The nanobody covered a patch on a DUF3291 domain-containing protein from Flavobacteriia where a helix, a strand and their adjoining loops presented a mix of aromatic, aliphatic and polar side chains. Every structure and binding outcome described here came from computation, with nothing measured experimentally.

Target sequence: MIAYISKNEFRNPMLGFKLNQQKAQLLKIAKRTKGFRGLQTKWSVNGVYFMTLWKSEEQLDAFLARTDVKEIFESRIKQIDVHTYRISAINFIPWREVIAMMSRHSNRLSAVN

Starting nanobody sequence: QVQLQESGGGLVQAGGSLRLSCAASGTILSKNHAGWYRQAPGKERELVASINSRGRTGYADSVKGRFTISRDNAKNTVYLQMNSLKPEDTAVYYCAVLDVDDNDDSDSFQYWGQGTQVTVSS

This is the structural model for those sequences.
Amino acid sequence: MIAYISKNEFRNPMLGFKLNQQKAQLLKIAKRTKGFRGLQTKWSVNGVYFMTLWKSEEQLDAFLARTDVKEIFESRIKQIDVHTYRISAINFIPWREVIAMMSRHSNRLSAVN
Amino acid sequence: QVQLQESGGGLVQAGGSLRLSCAASGTILSKNHAGWYRQAPGKERELVASINSRGRTGYADSVKGRFTISRDNAKNTVYLQMNSLKPEDTAVYYCAVLDVDDNDDSDSFQYWGQGTQVTVSS
Repeated sequence: MIAYISKNEFRNPMLGFKLNQQKAQLLKIAKRTKGFRGLQTKWSVNGVYFMTLWKSEEQLDAFLARTDVKEIFESRIKQIDVHTYRISAINFIPWREVIAMMSRHSNRLSAVN
Repeated sequence: QVQLQESGGGLVQAGGSLRLSCAASGTILSKNHAGWYRQAPGKERELVASINSRGRTGYADSVKGRFTISRDNAKNTVYLQMNSLKPEDTAVYYCAVLDVDDNDDSDSFQYWGQGTQVTVSS
């Protein structure tokens, strides 16, 4: 299976509640999409992580290619710093591991700059 | 479990003021994101104000300059001070919390209060 993870960072607290509403819209679409296995959410002080689990990368790609999904992602408010990741997994990845991987990845990217 | 109890609603004349309270149990509000929604009859719920765990605030354009969200960490309570009230502010007001958990592997959820009625007469 494949895990699709977004790390969403923001300072404006209105954006947290708005992103949670967009998650609900995405979840309705995902539940009708082949290969969807579930969604998990983790709030943090600086933002939110969303994780969706898919049977295959092809089914994830089909979801992301939908016009209604693209419109939701393109409606993002500026001031949201978004990073997305794809991870091969047997099931949902524990949040402490997700956060650790995202911190190491961000540090490596910053060091390359 | 997280429970949210709103209070402070009522009937007020236009131009008046009200202060809404949201007391929380089962979580620590200072670690969470909190907000106020409102819903007028026949309309969708509208986010009007929010405060994050670091004390930053945000407002909908329709309430900026009139409403102030604040928090009392000792009372585990979030407030909405509503000044210069207008008839169009008439709605049921709901407290909402996005539960932050730094050390738990479980999912986070949004929690809602029962709502408190605010009626602004002309």

Residues were numbered sequentially along each chain, without an antibody scheme. Initially, binder Tyr37, Leu47, Ser50, Leu98 and Gln110 gathered around target Phe17 on the helix, while binder His33, Leu98 and Val100 met target Trp43 on the strand. Each candidate was made from the best design so far, called the incumbent.

I51A, in CDR2, was predicted to leave the stability of the complex about unchanged. Both isoleucine and alanine only grazed target Pro13, so there was apparently little contact to lose. The starting design remained the incumbent.

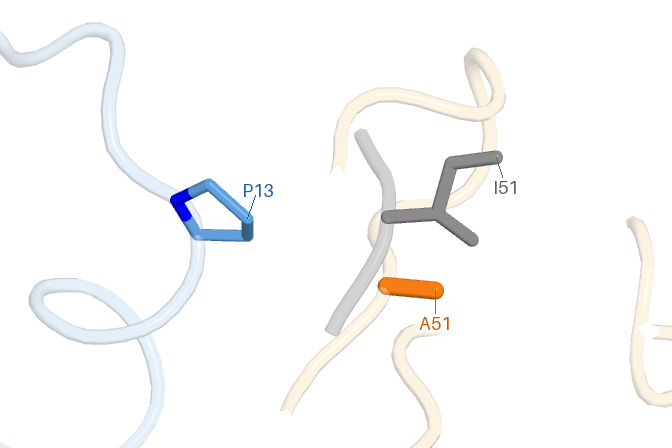
The I51A replacement is shown near target Pro13, with the old side chain in gray, the new one in orange and the target in blue. Only one of the repeated predictions is pictured each time, with dashes for its possible hydrogen bonds; the description keeps to bonds found in a majority of the models.

The A34V candidate was expected to be a weaker binder and was set aside. This CDR1 position made only marginal contact with target Phe17 before and after. A backbone hydrogen bond from binder Asp101 to target Lys42 disappeared, but it had also disappeared with I51A, so the contacts did not explain the decline.

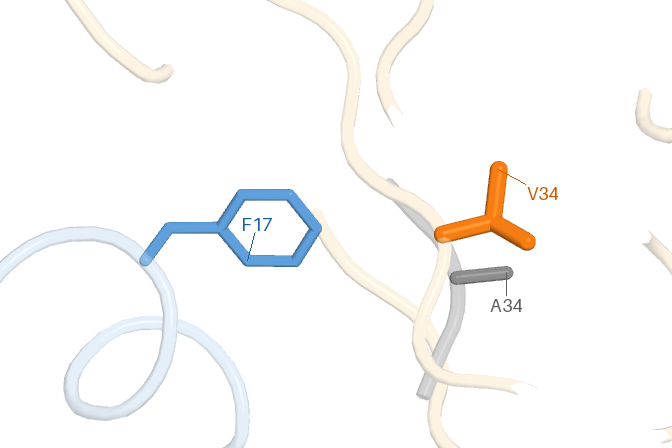
A34V is shown with target Phe17.

H33F, also in CDR1, was predicted to stabilize the complex. Histidine had rested against target Trp43 and hydrogen-bonded to the backbone of Ser44, whereas phenylalanine lay against target Phe10, Pro13, Gly16 and Phe17. The larger, nonpolar ring probably suited this hydrophobic surface well enough to outweigh the lost hydrogen bonds, including those from binder Ser50 to target Met14 and binder Asp101 to target Lys42. This candidate became the incumbent.

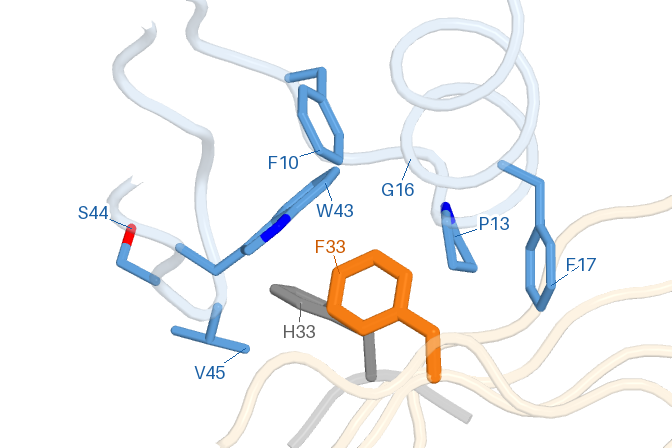
H33F is shown among target Phe10, Pro13, Gly16, Phe17, Trp43 and Ser44.

Together, the CDR2 replacements S50N, T57I and Y59L were predicted to destabilize the complex severely, and were dropped. Binder Ser50 had fitted against target Pro13, Met14 and Phe17 and hydrogen-bonded to the Pro13 backbone, while binder Thr57 and Tyr59 were peripheral. No reliable binding mode emerged. Crowding at position 50 was plausible, although that replacement was not tested alone.

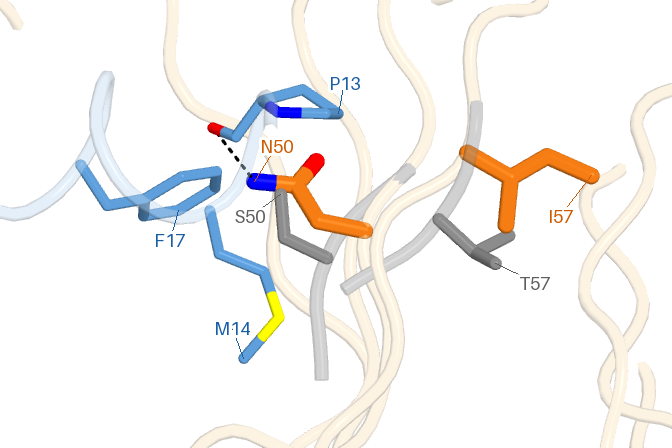
S50N and T57I are shown with target Pro13, Met14 and Phe17.

A candidate carrying N103P, D104G and S106F in CDR3 was expected to bind about as strongly as the incumbent, which was retained. Proline gave up the contact of binder Asn103 with target Lys42 and its hydrogen bond to the Trp43 backbone, and positions 104 and 106 still only brushed the target. Binder Phe33 gained contact with target Trp43, possibly offsetting the loss.

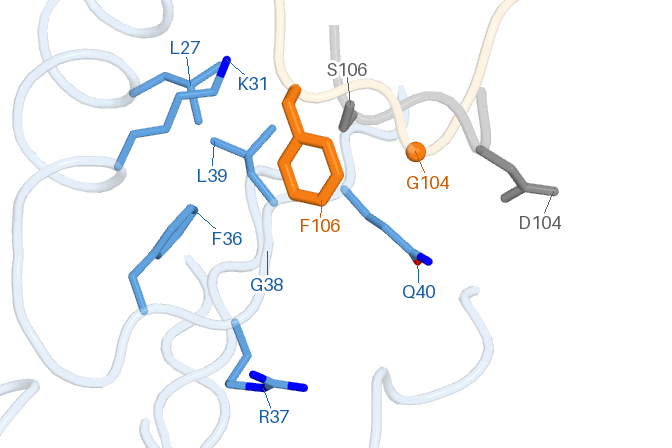
S106F and D104G are shown near target Leu27, Lys31, Leu39 and Gln40.

L98S, S108H and Q110W yielded what was expected to be a far weaker binder, and were discarded. In the incumbent's CDR3, Leu98 had spanned target Phe17, Asn20 and Trp43, binder Ser108 had hydrogen-bonded to Trp43, and binder Gln110 had leaned on Phe17. The candidate could not be placed with confidence. Losing the hydrophobic bridge between helix and strand may have contributed, as may the added bulk at the other positions.

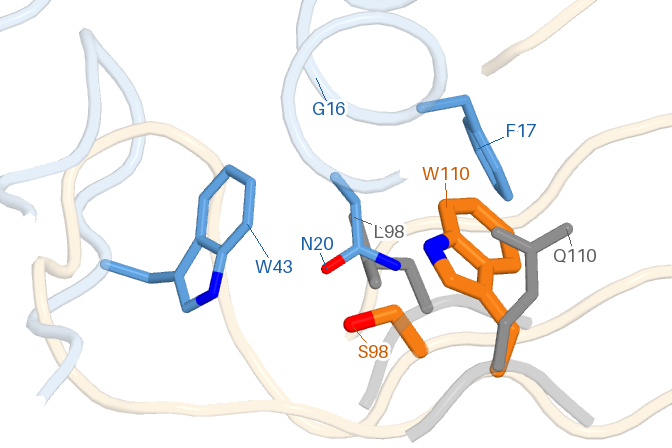
Q110W and L98S are laid onto the earlier design's pose beside target Gly16, Phe17, Asn20 and Trp43.

Predicted stability was essentially the same after Y59F, V100M and D105T, which were not adopted. In CDR3, methionine extended the contact of position 100 from target Trp43 to Ser44 and Val45, while binder positions 59 and 105 stayed at the fringe. Broader coverage of the strand brought no evident benefit in this combination.

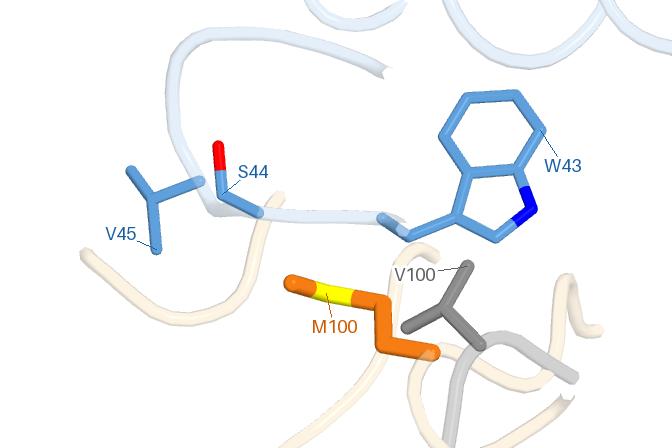
V100M is shown with target Trp43, Ser44 and Val45.

The combination of R56L, A96Y and D104H was predicted to destabilize the complex greatly and was rejected. Binder Arg56 in CDR2 had lain against target Arg11 and Pro13, and binder Ala96 and Asp104 in CDR3 had made only glancing contacts. Without a dependable pose the cause remained uncertain, but a tyrosine at position 96 may have been too large for the space beside target Phe17.

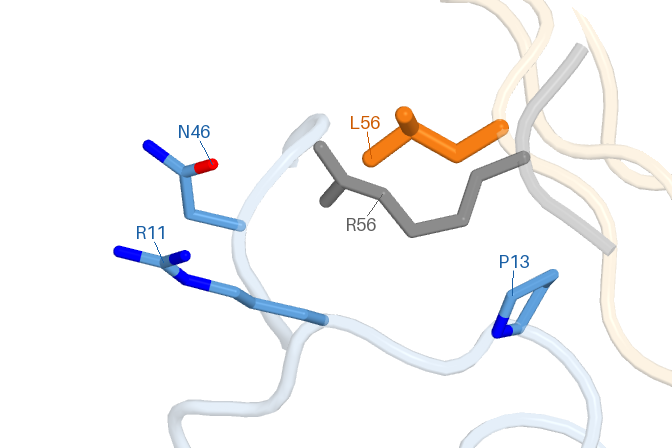
R56L is shown with target Arg11, Pro13 and Asn46.

With S53M, V100I and S108G, the nanobody was expected to be neither a stronger nor a weaker binder, and the incumbent stood. Binder Met53 in CDR2 settled against target Val45, and binder Ile100 kept the contact with target Trp43. Glycine at position 108 lost the serine's hydrogen bond to Trp43. Either that bond mattered little or the added nonpolar contact compensated.

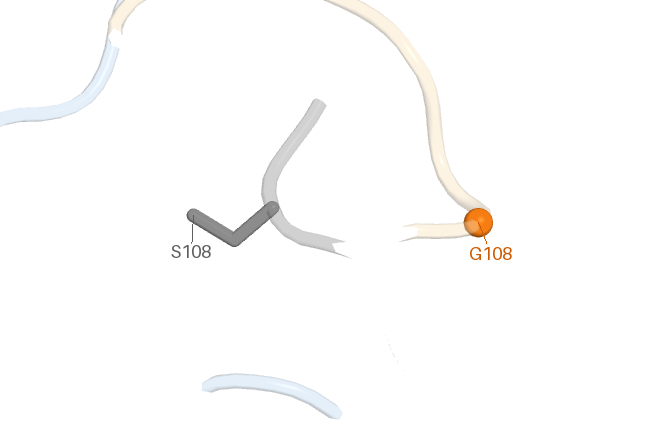
S108G is shown with the old binder laid onto the new pose and no target residue close enough to draw.

F33T, R56I and Y59H were expected to make a much weaker binder and were not kept. The nanobody shifted on the target, and its Thr33 held only target Phe17, losing Phe10, Pro13 and Gly16. Binder Ile56 merely skimmed target Arg11 and Pro13, and position 59 stayed peripheral. Threonine probably could not fill the space left by the ring, though the other replacements may have shared responsibility.

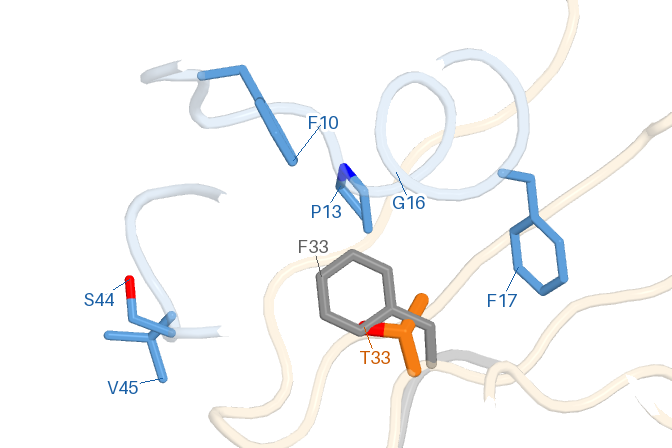
F33T is shown among target Phe10, Pro13, Gly16, Phe17, Ser44 and Val45.

D105R was predicted neither to stabilize nor to destabilize the complex, leaving the incumbent in place. Both side chains scarcely reached target Leu39 and Thr41, which probably explained why this CDR3 position tolerated a reversal of charge.

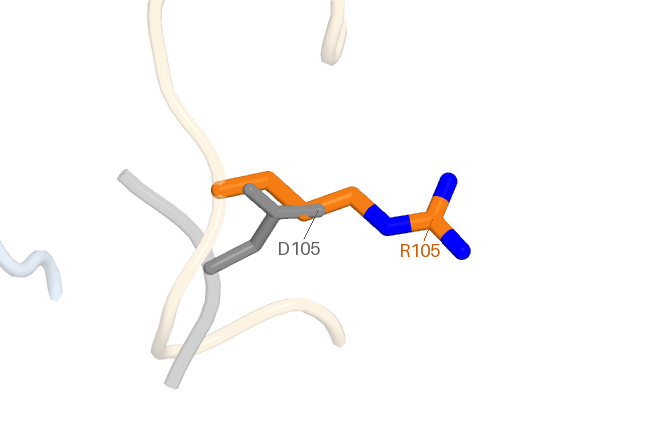
D105R is shown with no target residue near enough to draw.

For Y59M, the expected binding strength was again similar to that of the incumbent, which was kept. Like tyrosine, methionine hardly touched target Met14, suggesting that the interface did not need an aromatic ring at this CDR2 position. Binder Ser108 regained packing against target Trp43 without evident benefit.

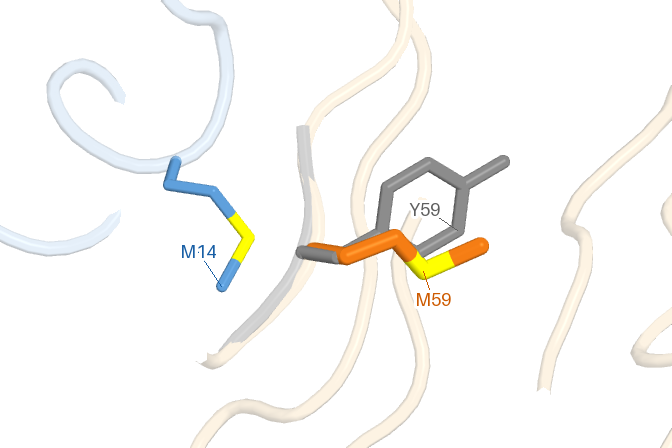
Y59M is shown with target Met14.

G35L, in CDR1, was predicted to destabilize the complex sharply and was discarded. The glycine had sat just within reach of target Phe17, and with leucine no trustworthy pose was found. The absence of a side chain probably left room for the target ring or for the binder residues around it.

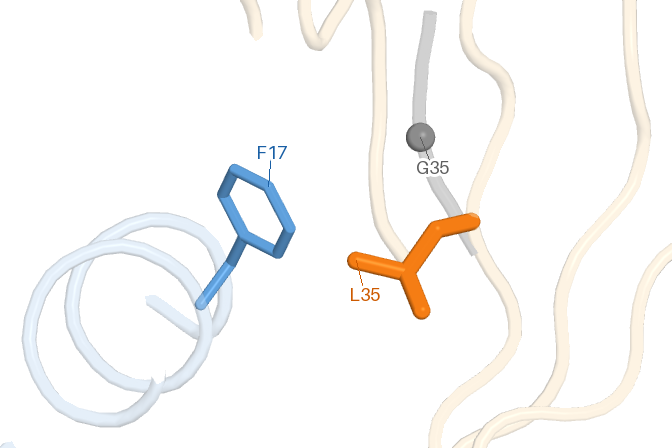
G35L is shown with target Phe17.

The candidate combining R56V, V100I and S108G was expected to be a stronger binder and became the incumbent. Valine at position 56 made little contact but removed a positive charge from beside target Arg11. Binder Ile100 now reached target Ser44 and Val45 as well as Trp43, and binder Phe33 gained Val45, while position 108 lost its hydrogen bond to Trp43. Because V100I and S108G had been neutral alongside S53M, relief of charge repulsion was a plausible contributor. It was not isolated, however, and removing the same charge had not rescued the candidates containing R56L or R56I.

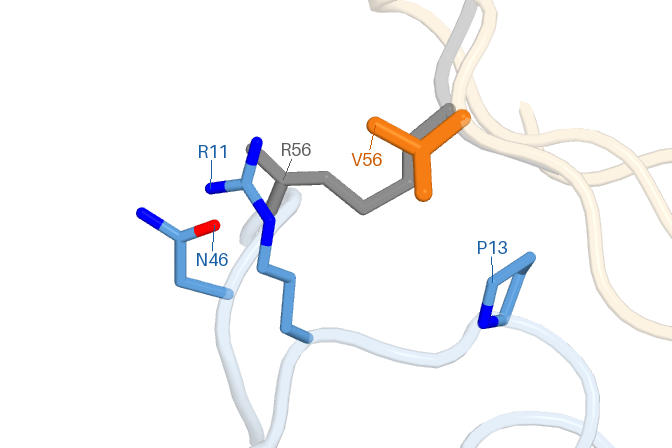
R56V is shown with target Arg11, Pro13 and Asn46.

A large destabilization was predicted for F33L, G58M and L98M, which were dropped. Binder Phe33 and Leu98 had both pressed against target Phe17 and nearby residues, and binder Gly58 in CDR2 had lightly touched target Asn12, Pro13 and Met14. No reliable placement remained. All the new side chains were nonpolar, suggesting that size and shape mattered beyond hydrophobicity.

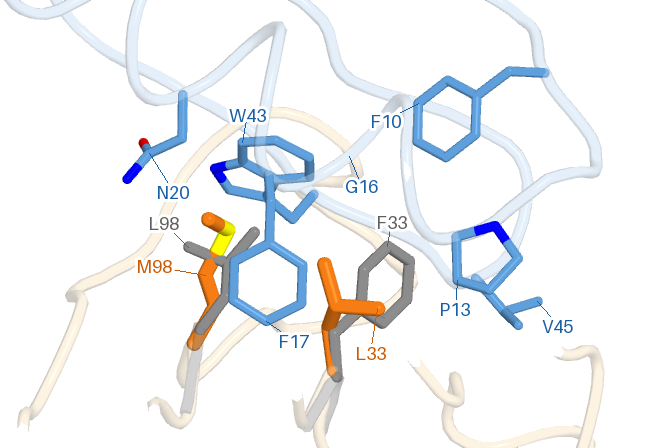
F33L and L98M are laid onto the earlier design's pose among target Phe10, Pro13, Phe17, Asn20 and Trp43.

Introducing S50M, N52F and D102W was expected to give a far weaker binder, so the incumbent stayed. Binder Ser50 had sat against the target helix, binder Asn52 had grazed target Arg11, Pro13 and Val45, and binder Asp102 had formed a salt bridge with target Lys42. The new binding mode was unresolved. Tryptophan could not preserve the ion pair, and the larger CDR2 side chains may have obstructed the helix.

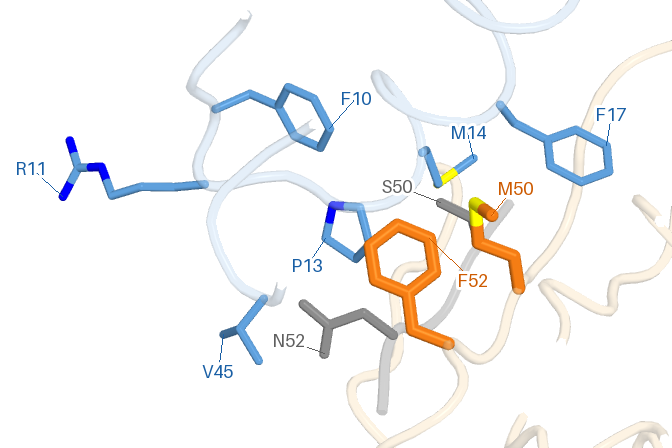
S50M and N52F are shown with target Arg11, Pro13, Met14, Phe17 and Val45.

The reversions F33H, I100V and G108S were predicted to destabilize the complex substantially and were not adopted. Binder His33 regained its hydrogen bond to the target Ser44 backbone but lost Phe10, Pro13 and Gly16, and binder Val100 lost target Val45. Binder Ser108 hydrogen-bonded to the backbones of target Thr41 and Trp43. These polar contacts apparently could not replace the nonpolar packing, even with binder Val56 retained.

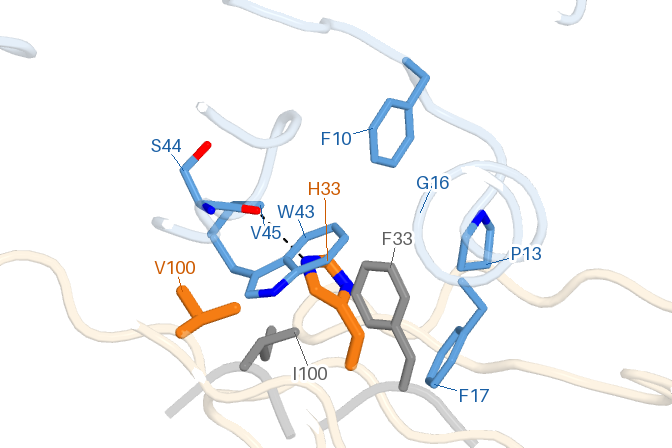
F33H and I100V are shown among target Phe10, Pro13, Phe17, Trp43, Ser44 and Val45.

When G35L was made on the newer incumbent, it was once more expected to produce a much weaker binder and was rejected. The glycine's slight contact with target Phe17 again gave way to an uncertain pose, consistent with a need for space in both backgrounds.

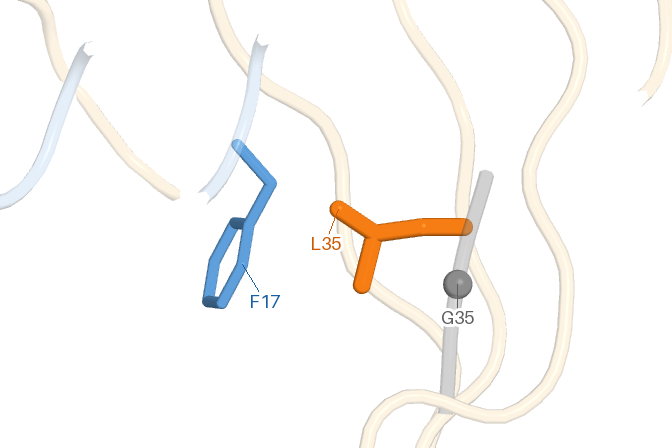
G35L is shown beside target Phe17.

The best design overall carried H33F, R56V, V100I and S108G. It was expected to be a far stronger binder than the starting nanobody, and its interface was modelled with confidence.

Final nanobody sequence: QVQLQESGGGLVQAGGSLRLSCAASGTILSKNFAGWYRQAPGKERELVASINSRGVTGYADSVKGRFTISRDNAKNTVYLQMNSLKPEDTAVYYCAVLDIDDNDDSDGFQYWGQGTQVTVSS

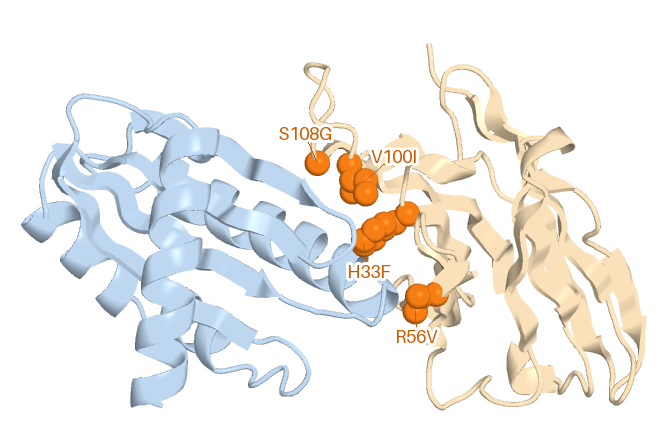
The whole final complex is shown with the target in pale blue, the binder in pale orange and the side chains that differ from the start as orange spheres.

The predictions favored a closely fitted, largely nonpolar surface around target Phe17 and Trp43. On the binder, this meant phenylalanine at 33 against the helix and adjacent loops, leucine at 98 between helix and strand, and an aliphatic side chain at 100, supported by Tyr37, Leu47 and Gln110. The favored design also had an uncharged residue at 56 near target Arg11 and an aspartate at 102 facing target Lys42, although neither was tested alone. Binder positions 51, 59 and 105 tolerated the single replacements tried. The predictions argued against replacing binder Gly35 with a bulky residue and, less directly, against enlarging Ser50 or Ala96 or trading the packing of Phe33 for hydrogen bonds.